Researcher: The target is ApaG, a Flavobacteriales protein annotated as a Co2+/Mg2+ efflux protein, or possibly one domain of it. Our binder is a nanobody, numbered sequentially rather than by an antibody scheme.

Target: MESLTTEGVEVTVKNNFEEELSDPTKPEFIFSYQISIKNDNNYPIQLLSRKWFVFDSKGDHYEVEGNGVIGKQPKLNPENSHKYESGTSLTSPIGRMRGYYIMENMISKEKFKVYIPEFDLIAPFVLN

Starting binder: EVQLVESGGGLVQAGGSLRLSCVASGIPSFKLTHAWYRQPPGNERDWVATIALETTDYADSVKGRFTVSRDNAKNTLYLQMNSLEPEDTATYYCWDDNNQIWGQGTLVTVSS

The two are predicted to dock like this:
């Protein structure tokens, strides 16, 4: 579990290897991740978009960018949290993800980046 | 190359049902995050439903009437639409979140 706070917004990430969804012979290595976003500011914010940088140990780099998360642009009042789960697929059993959200202060209309803590994607069998 | 093709749209009377399909090709990881969106005539594209791993979620306007599901062996995403209303009239789009790809859409028209 990794955590990072940017401009009063705390992002926490937990990830798992999904063995039952994975197939090493294709190859296909599926990882799930759960994200919690908490607004510690005294003003409401809205998540507008996300950008992910995905690294595969075979040297591949992927970028994923889009509006919202899981079809939503959640609005977070002070002290509220938003949680969601998603996943990624690698062609190797080792990789890494990092990224950021674009948030909007709903009072000032100012946009700002909120960083997602970098986390490793490691299939357990790689550790021996 | 990843491609998404929707089907199953058509004309249906209010209160009726339709099942939309979205067939995917070229992806090894069709098991992740996929969604349905709809675009009513003259309006923006609105989120309808998402399936992510084992979790589903729905827009408030369709909860209890629409069900998203998938068959990973066939690389097919489904949207079962029940109790259709004229306000459900739209072009429905399949979305693959991980590959960032839209389908071409299928038109649903609900007559009163």
């Amino acid at each position: 579990m990794e955590s990072l706070t940017t401009e009063g917004v705390e992002v926490t990430v937990k990830n798992n290897f999904e063995e039952e969804l994975s197939d090493p012979t294709k190859p296909e290595f599926i990882f799930s991740y759960q994200i919690s976003i908490k607004n510690d500011n005294n003003y409401p914010i809205q998540l507008l978009s996300r950008k992910w940088f995905v690294f595969d140990s075979k040297g591949d780099h992927y970028e994923v960018e889009g509006n919202g998360v899981i079809g939503k642009q959640p609005k977070l009042n002070p002290e509220n949290s938003h949680k969601y789960e998603s996943g990624t697929s690698l062609t190797s059993p080792i990789g890494r993800m990092r990224g950021y959200y674009i948030m909007e202060n709903m009072i000032s209309k100012e946009k700002f980046k909120v960083y997602i803590p970098e986390f490793d994607l490691i299939a357990p069998f790689v550790l021996n | 190359e990843v491609q998404l093709v929707e089907s199953g749209g058509g004309l249906v009377q209010a209160g009726g049902s339709l099942r939309l399909s979205c067939v995917a090709s070229g992806i090894p990881s069709f098991k992740l995050t996929h969604a349905w969106y709809r675009q009513p005539p003259g309006n923006e594209r609105d989120w309808v439903a998402t399936i992510a791993l084992e979790t589903t979620d729905y827009a408030d306007s369709v909860k209890g009437r629409f069900t998203v599901s998938r068959d990973n062996a066939k690389n097919t995403l489904y949207l079962q639409m029940n109790s259709l209303e004229p306000e459900d009239t739209a072009t429905y789009y399949c979305w693959d979140d991980n590959n960032q790809i839209w389908g071409q859409g299928t038109l649903v028209t609900v007559s009163s």

What is the site like?

Modeller: It is mostly strands and loops. The target offers acidic Glu18, Glu28 and Glu85, basic Arg50 and Lys72, and hydrophobic Ile30 and Ile70. Every structure and binding outcome here is computed, not measured.

Researcher: If L53V goes into the binder's CDR2, is the predicted complex more or less stable?

Modeller: More stable, so it becomes the current lead. Leu53 lies against the target's Ser32 and Glu85. Valine keeps Ser32, reaches Glu18 and makes a backbone hydrogen bond to Glu85. A shorter, beta-branched side chain may let the loop settle against that strand.

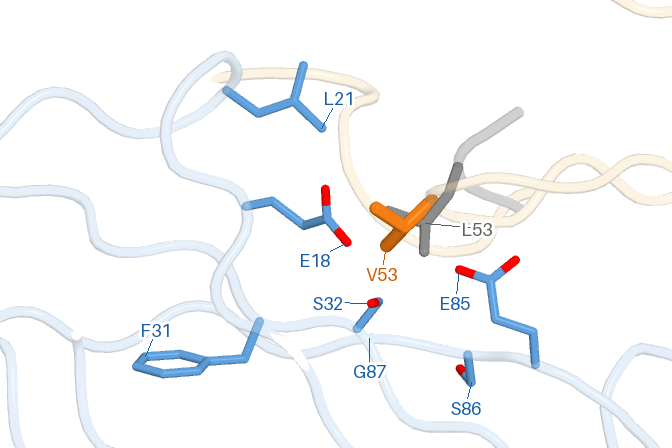
L53V near the target's Glu18, Ser32 and Glu85, with the old side chain gray, the new one orange and target residues blue. Dashes in these pictures mark polar contacts in a single prediction; a bond that most other predictions lack is treated as absent in the text.

Researcher: Evaluate T33P in CDR1 with E54V in CDR2: a better, worse or equivalent predicted binder?

Modeller: Better, and both swaps join the current lead. Pro33 trades threonine's hydrogen bond to the target's Ser86 for close contact with Ser86 and Ile70. Val54 keeps the backbone bond to the target's Glu85 while removing a negative charge beside its Glu18. Both plausibly help, but I can't divide the credit.

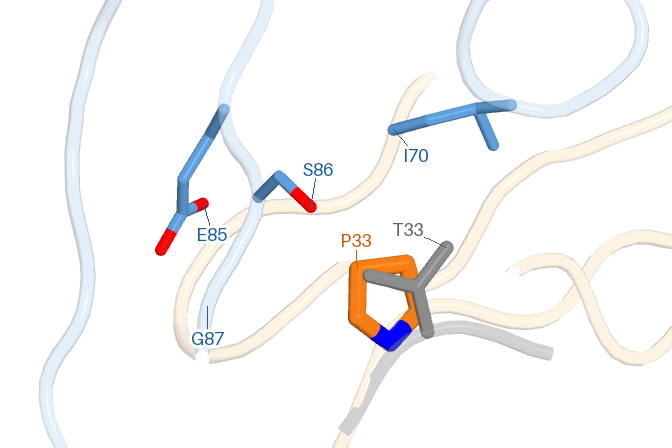
T33P beside the target's Ile70 and Ser86.

Researcher: Is binding modelled as tighter or looser after N98Y in CDR3?

Modeller: Neither, really, so the lead stands. Asn98 only grazes the target's Arg50 and Val64. Tyrosine rests its ring on Val64, apparently to little benefit.

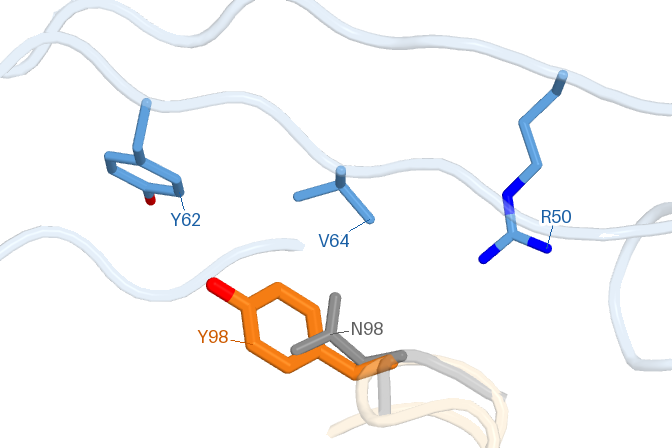
N98Y near the target's Arg50 and Val64.

Researcher: Is P33V with T55S bad news for predicted binding?

Modeller: Yes, it suffers, and the pair is dropped. Val33 meets the target's Ile70 and Ser86 just as proline does. Ser55, in CDR2, keeps threonine's hydrogen bonds to the target's Glu85 but loses the snug fit against it. This round alone can't say which swap costs more.

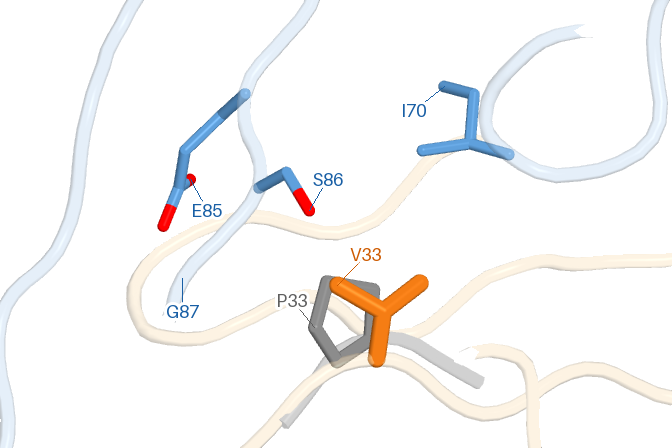
P33V beside the target's Ile70 and Ser86.

Researcher: With D97A and Q100E in CDR3, would the complex be more or less stable?

Modeller: About equally stable in the model, so neither is kept. Ala97 gives up aspartate's salt bridge to the target's Arg50 and its hydrogen bonds to the backbone of Ile70 and Gly71. Meanwhile Glu100 forms its own bridge to Arg50 and retains glutamine's bond to the target's Asn67 backbone. The relocated charge may offset the loss.

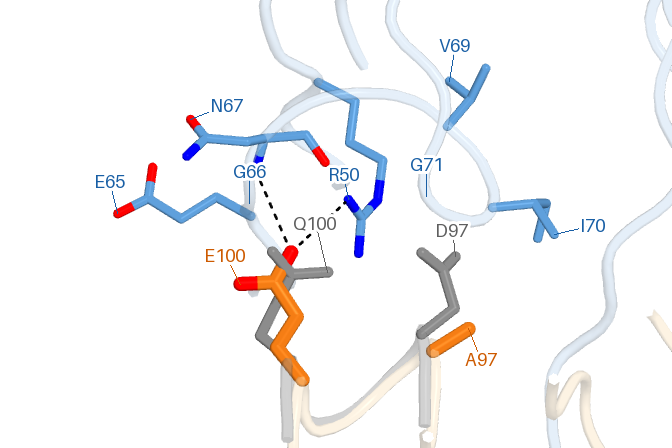
D97A and Q100E around the target's Arg50, Asn67 and Ile70.

Researcher: How does T55S alone rate: better, worse or equivalent?

Modeller: Equivalent by prediction, and the lead keeps threonine. Serine preserves the backbone and side-chain hydrogen bonds to the target's Glu85, so the methyl group's contact seems dispensable. That points to P33V as the earlier pair's problem.

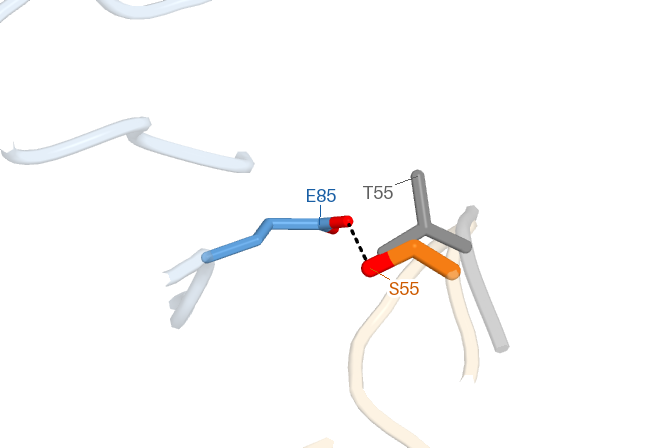
T55S next to the target's Glu85.

Researcher: Tighter or looser after A52P and D57Q in CDR2?

Modeller: Much looser, the model says, so both are discarded. Pro52 touches the target's Glu85 as alanine does, while Gln57 loses aspartate's faint contact with the target's Lys72. More tellingly, the binder's Thr55 loses its whole hold on Glu85. Proline may distort the loop, though neither swap is isolated here.

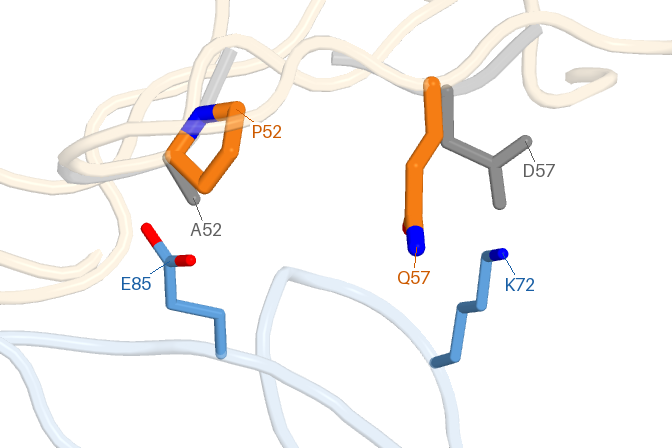
A52P and D57Q with the target's Glu85 and Lys72.

Researcher: Does D97E spell trouble for binding?

Modeller: No, the prediction is neutral, and Asp97 stays. Glutamate keeps the salt bridge to the target's Arg50 and the bond to its Ile70 backbone, though not the one to Gly71. Either acid seems to serve.

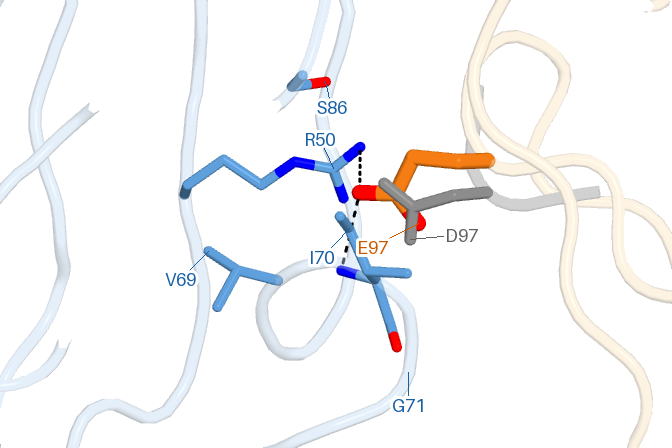
D97E among the target's Arg50, Ile70 and Gly71.

Researcher: Would D97T make the complex more or less stable?

Modeller: Less stable, as computed, so it is set aside. Threonine still touches the target's Ile70 but loses aspartate's salt bridge and hydrogen bonds. The binder's Tyr37 and Trp95 also slip off the target's Gly71. Unlike in the alanine round, no new acid steps in to pair with Arg50, which may explain the difference.

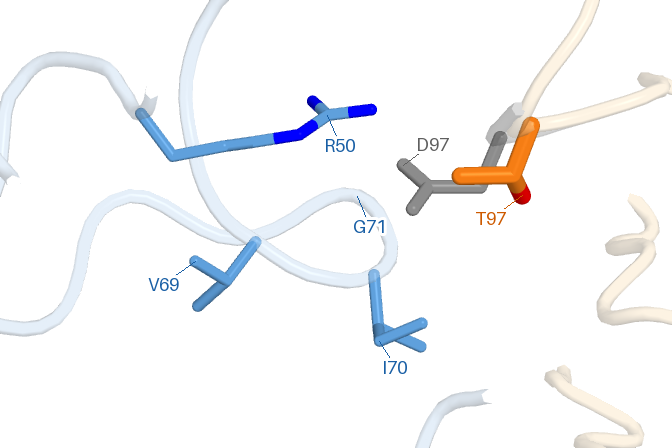
D97T near the target's Arg50 and Ile70.

Researcher: And D97R: a better, worse or equivalent binder?

Modeller: A far worse predicted binder, and it isn't kept. Arginine finds a hydrogen bond to the target's Ser86, but puts a positive charge beside the target's Arg50, where aspartate made a salt bridge. The binder's Gln100 also leaves the target's Gly66 and Asn67. Repulsion and extra bulk are the likely causes.

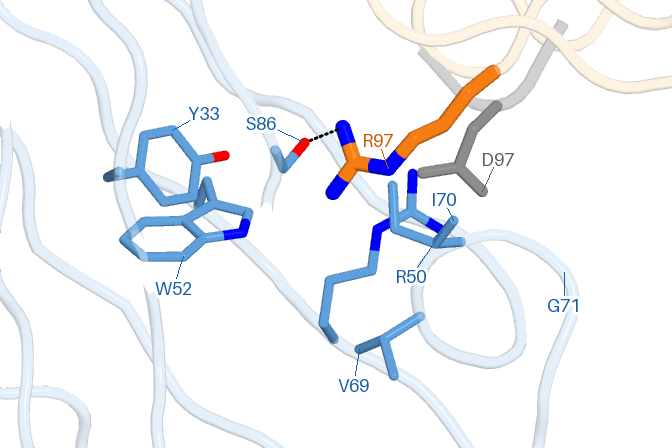
D97R with the target's Arg50, Ile70 and Ser86.

Researcher: Does V53I tighten or loosen modelled binding?

Modeller: Neither, so valine remains. In the current lead, Val53 rests on the target's Ser32. Isoleucine adds Ser86 and Gly87, but the binder's Leu32 loses Gly87 in exchange. Both residues are beta-branched, unlike the original leucine, which suggests shape matters more than size.

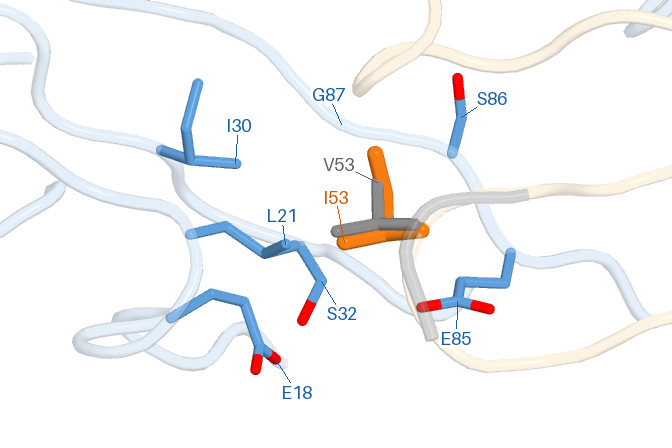
V53I against the target's Ser32, Ser86 and Gly87.

Researcher: Is V54T bad news?

Modeller: No, predicted binding is about unchanged, as is the lead. Threonine keeps the backbone bond to the target's Glu85 and adds one from its hydroxyl, but gives up valine's contact with the target's Glu18. It looks like an even trade between uncharged residues.

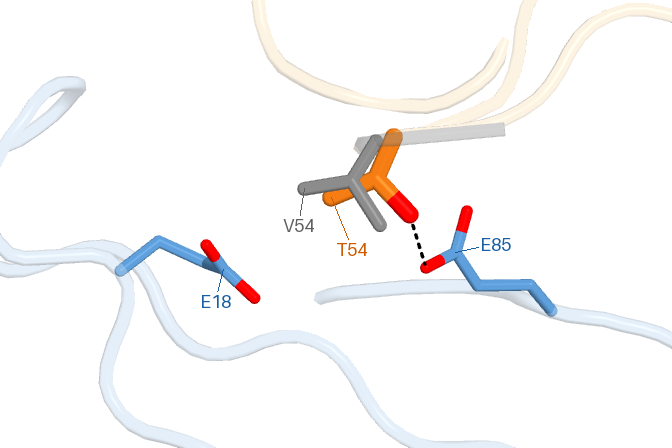
V54T with the target's Glu18 and Glu85.

Researcher: If Q100S goes in, is the complex more or less stable?

Modeller: About equally stable, by prediction, and it isn't adopted. Gln100 lies on the target's Gly66 and bonds to its Asn67 backbone, whereas serine merely brushes Glu65 and Gly66. Glutamine's contacts seem to contribute little.

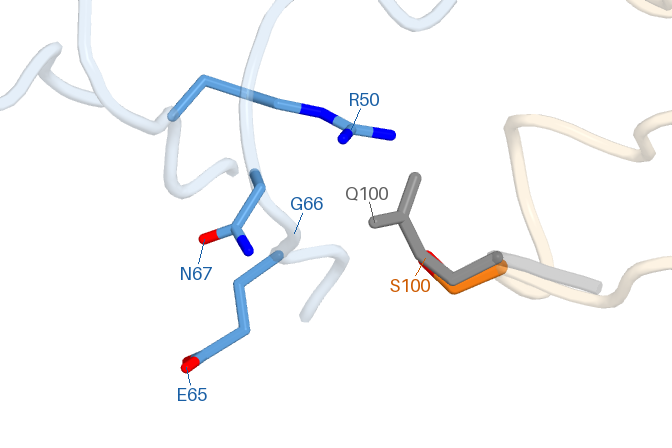
Q100S near the target's Glu65, Gly66 and Asn67.

Researcher: Evaluate P33V by itself: better, worse or equivalent?

Modeller: Worse in the model, so proline stays. Both residues touch the target's Ile70 and Ser86. Elsewhere, the binder's Trp95 loses the target's Gly71 while its Leu32 gains Ile30. Those contacts don't clearly explain the drop; proline's ring may hold CDR1 in a useful shape.

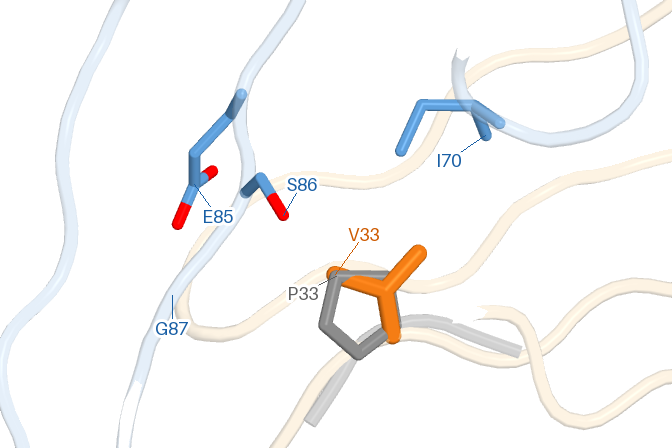
P33V alongside the target's Ile70 and Ser86.

Researcher: Tighter or looser with A52K?

Modeller: Predicted to be far looser, and the swap is dropped. Ala52 sits against the target's Glu85, so lysine might seem a natural partner. Yet the binder no longer has a reliable placement, leaving no new contacts to interpret. There may simply be no room for a long side chain.

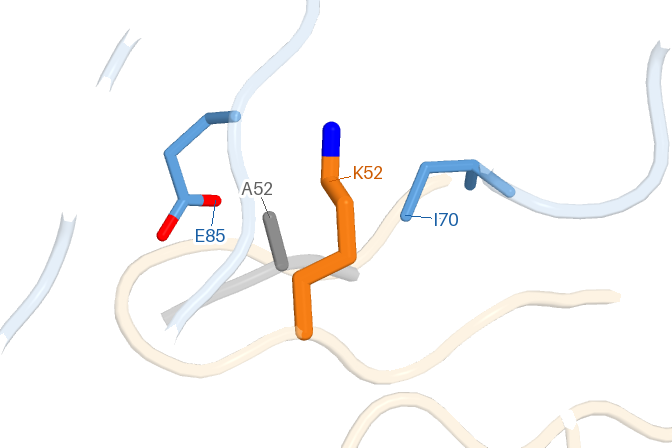
A52K near the target's Ile70 and Glu85.

Researcher: Does S29N, in CDR1, hurt binding?

Modeller: No, predicted binding rises, and this becomes the current lead. Ser29 only skims the target's Glu28, and asparagine only skims its Ser89. Such faint contacts don't explain the gain.

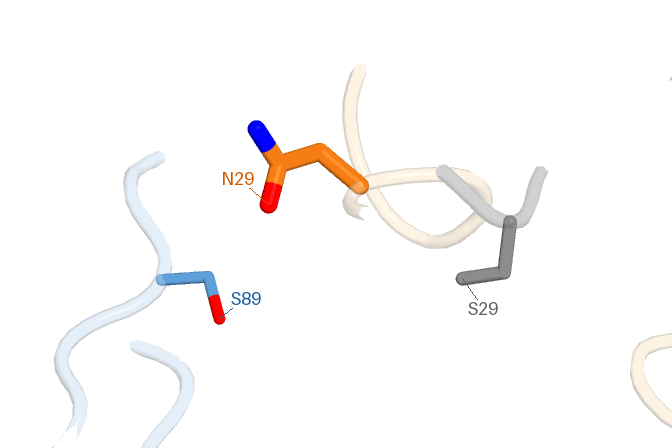
S29N near the target's Ser89, with the old binder laid onto the new pose.

Researcher: Would K31Y, also in CDR1, leave the complex more or less stable?

Modeller: Less stable, by prediction, so lysine stays. Lys31 makes a salt bridge to the target's Glu28 and a hydrogen bond to its Leu21 backbone, despite the target's positive Lys26 nearby. Tyrosine keeps contact with Ile30 and hydrogen-bonds to Glu28 and Ser89, but those neutral bonds apparently can't replace what lysine provides.

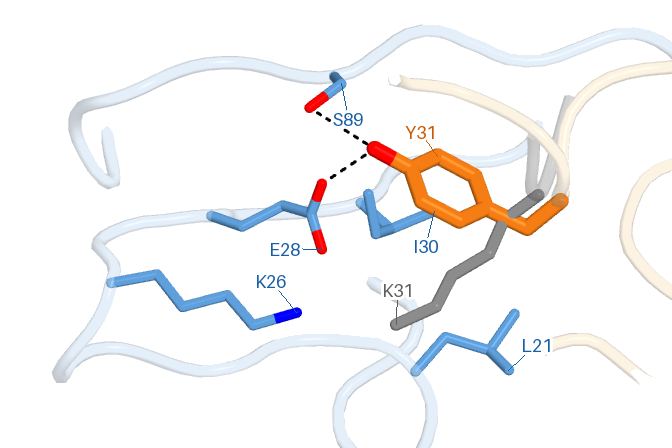
K31Y among the target's Leu21, Glu28, Ile30 and Ser89.

Researcher: What about V53K: a better, worse or equivalent binder?

Modeller: Far worse, as modelled, and it isn't carried forward. Valine nestles against the target's Ser32, but with lysine the prediction settles on no trustworthy arrangement. A long, charged side chain probably fits poorly here, even with the target's glutamates close by.

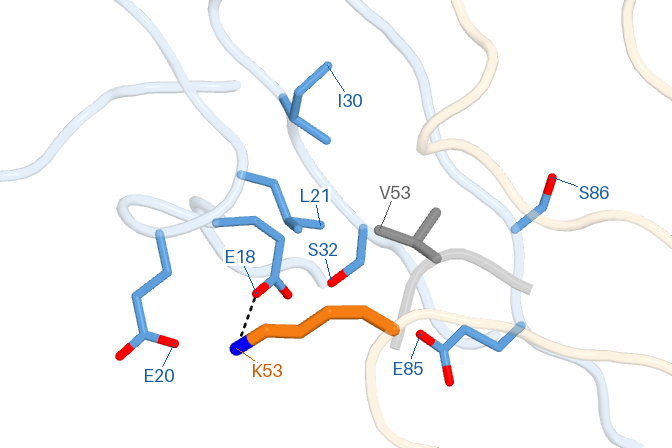
V53K near the target's Glu18, Ser32 and Glu85.

Researcher: Which design comes out best overall?

Modeller: The one carrying S29N, T33P, L53V and E54V. It is predicted to bind far better than the starting nanobody, with a confidently modelled interface.

Final binder: EVQLVESGGGLVQAGGSLRLSCVASGIPNFKLPHAWYRQPPGNERDWVATIAVVTTDYADSVKGRFTVSRDNAKNTLYLQMNSLEPEDTATYYCWDDNNQIWGQGTLVTVSS

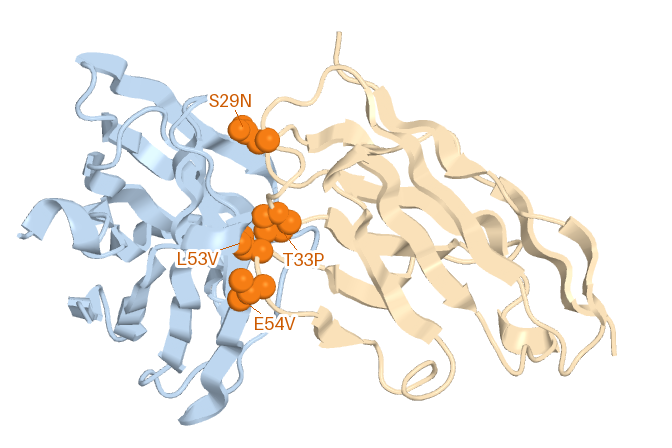
The whole final complex, with the target pale blue, the binder pale orange and side chains that differ from the start as orange spheres.

Researcher: So what does this target want from a binder?

Modeller: The predictions favor matched charges: the binder's Lys31 against the target's Glu28, and an acid at binder position 97, or perhaps 100, against the target's Arg50. In CDR1 they favor Pro33 on the target's Ile70 and Ser86, and Asn29 for reasons that remain unclear.

Along the target's Glu85 strand, they favor a compact CDR2: alanine at 52, valine or isoleucine at 53, uncharged valine or threonine at 54, and a hydroxyl-bearing residue at 55. The binder's Tyr37, Trp47 and Trp95 cover the target's Gly71 and Lys72, though no swap probes them, while binder positions 98 and 100 look tolerant.

They argue against lysine at binder position 52 or 53, arginine at 97, tyrosine at 31, valine at 33, and the combination of Pro52 with Gln57. Above all, avoid leaving the target's Arg50 without an acidic partner or prying CDR2 away from its Glu85.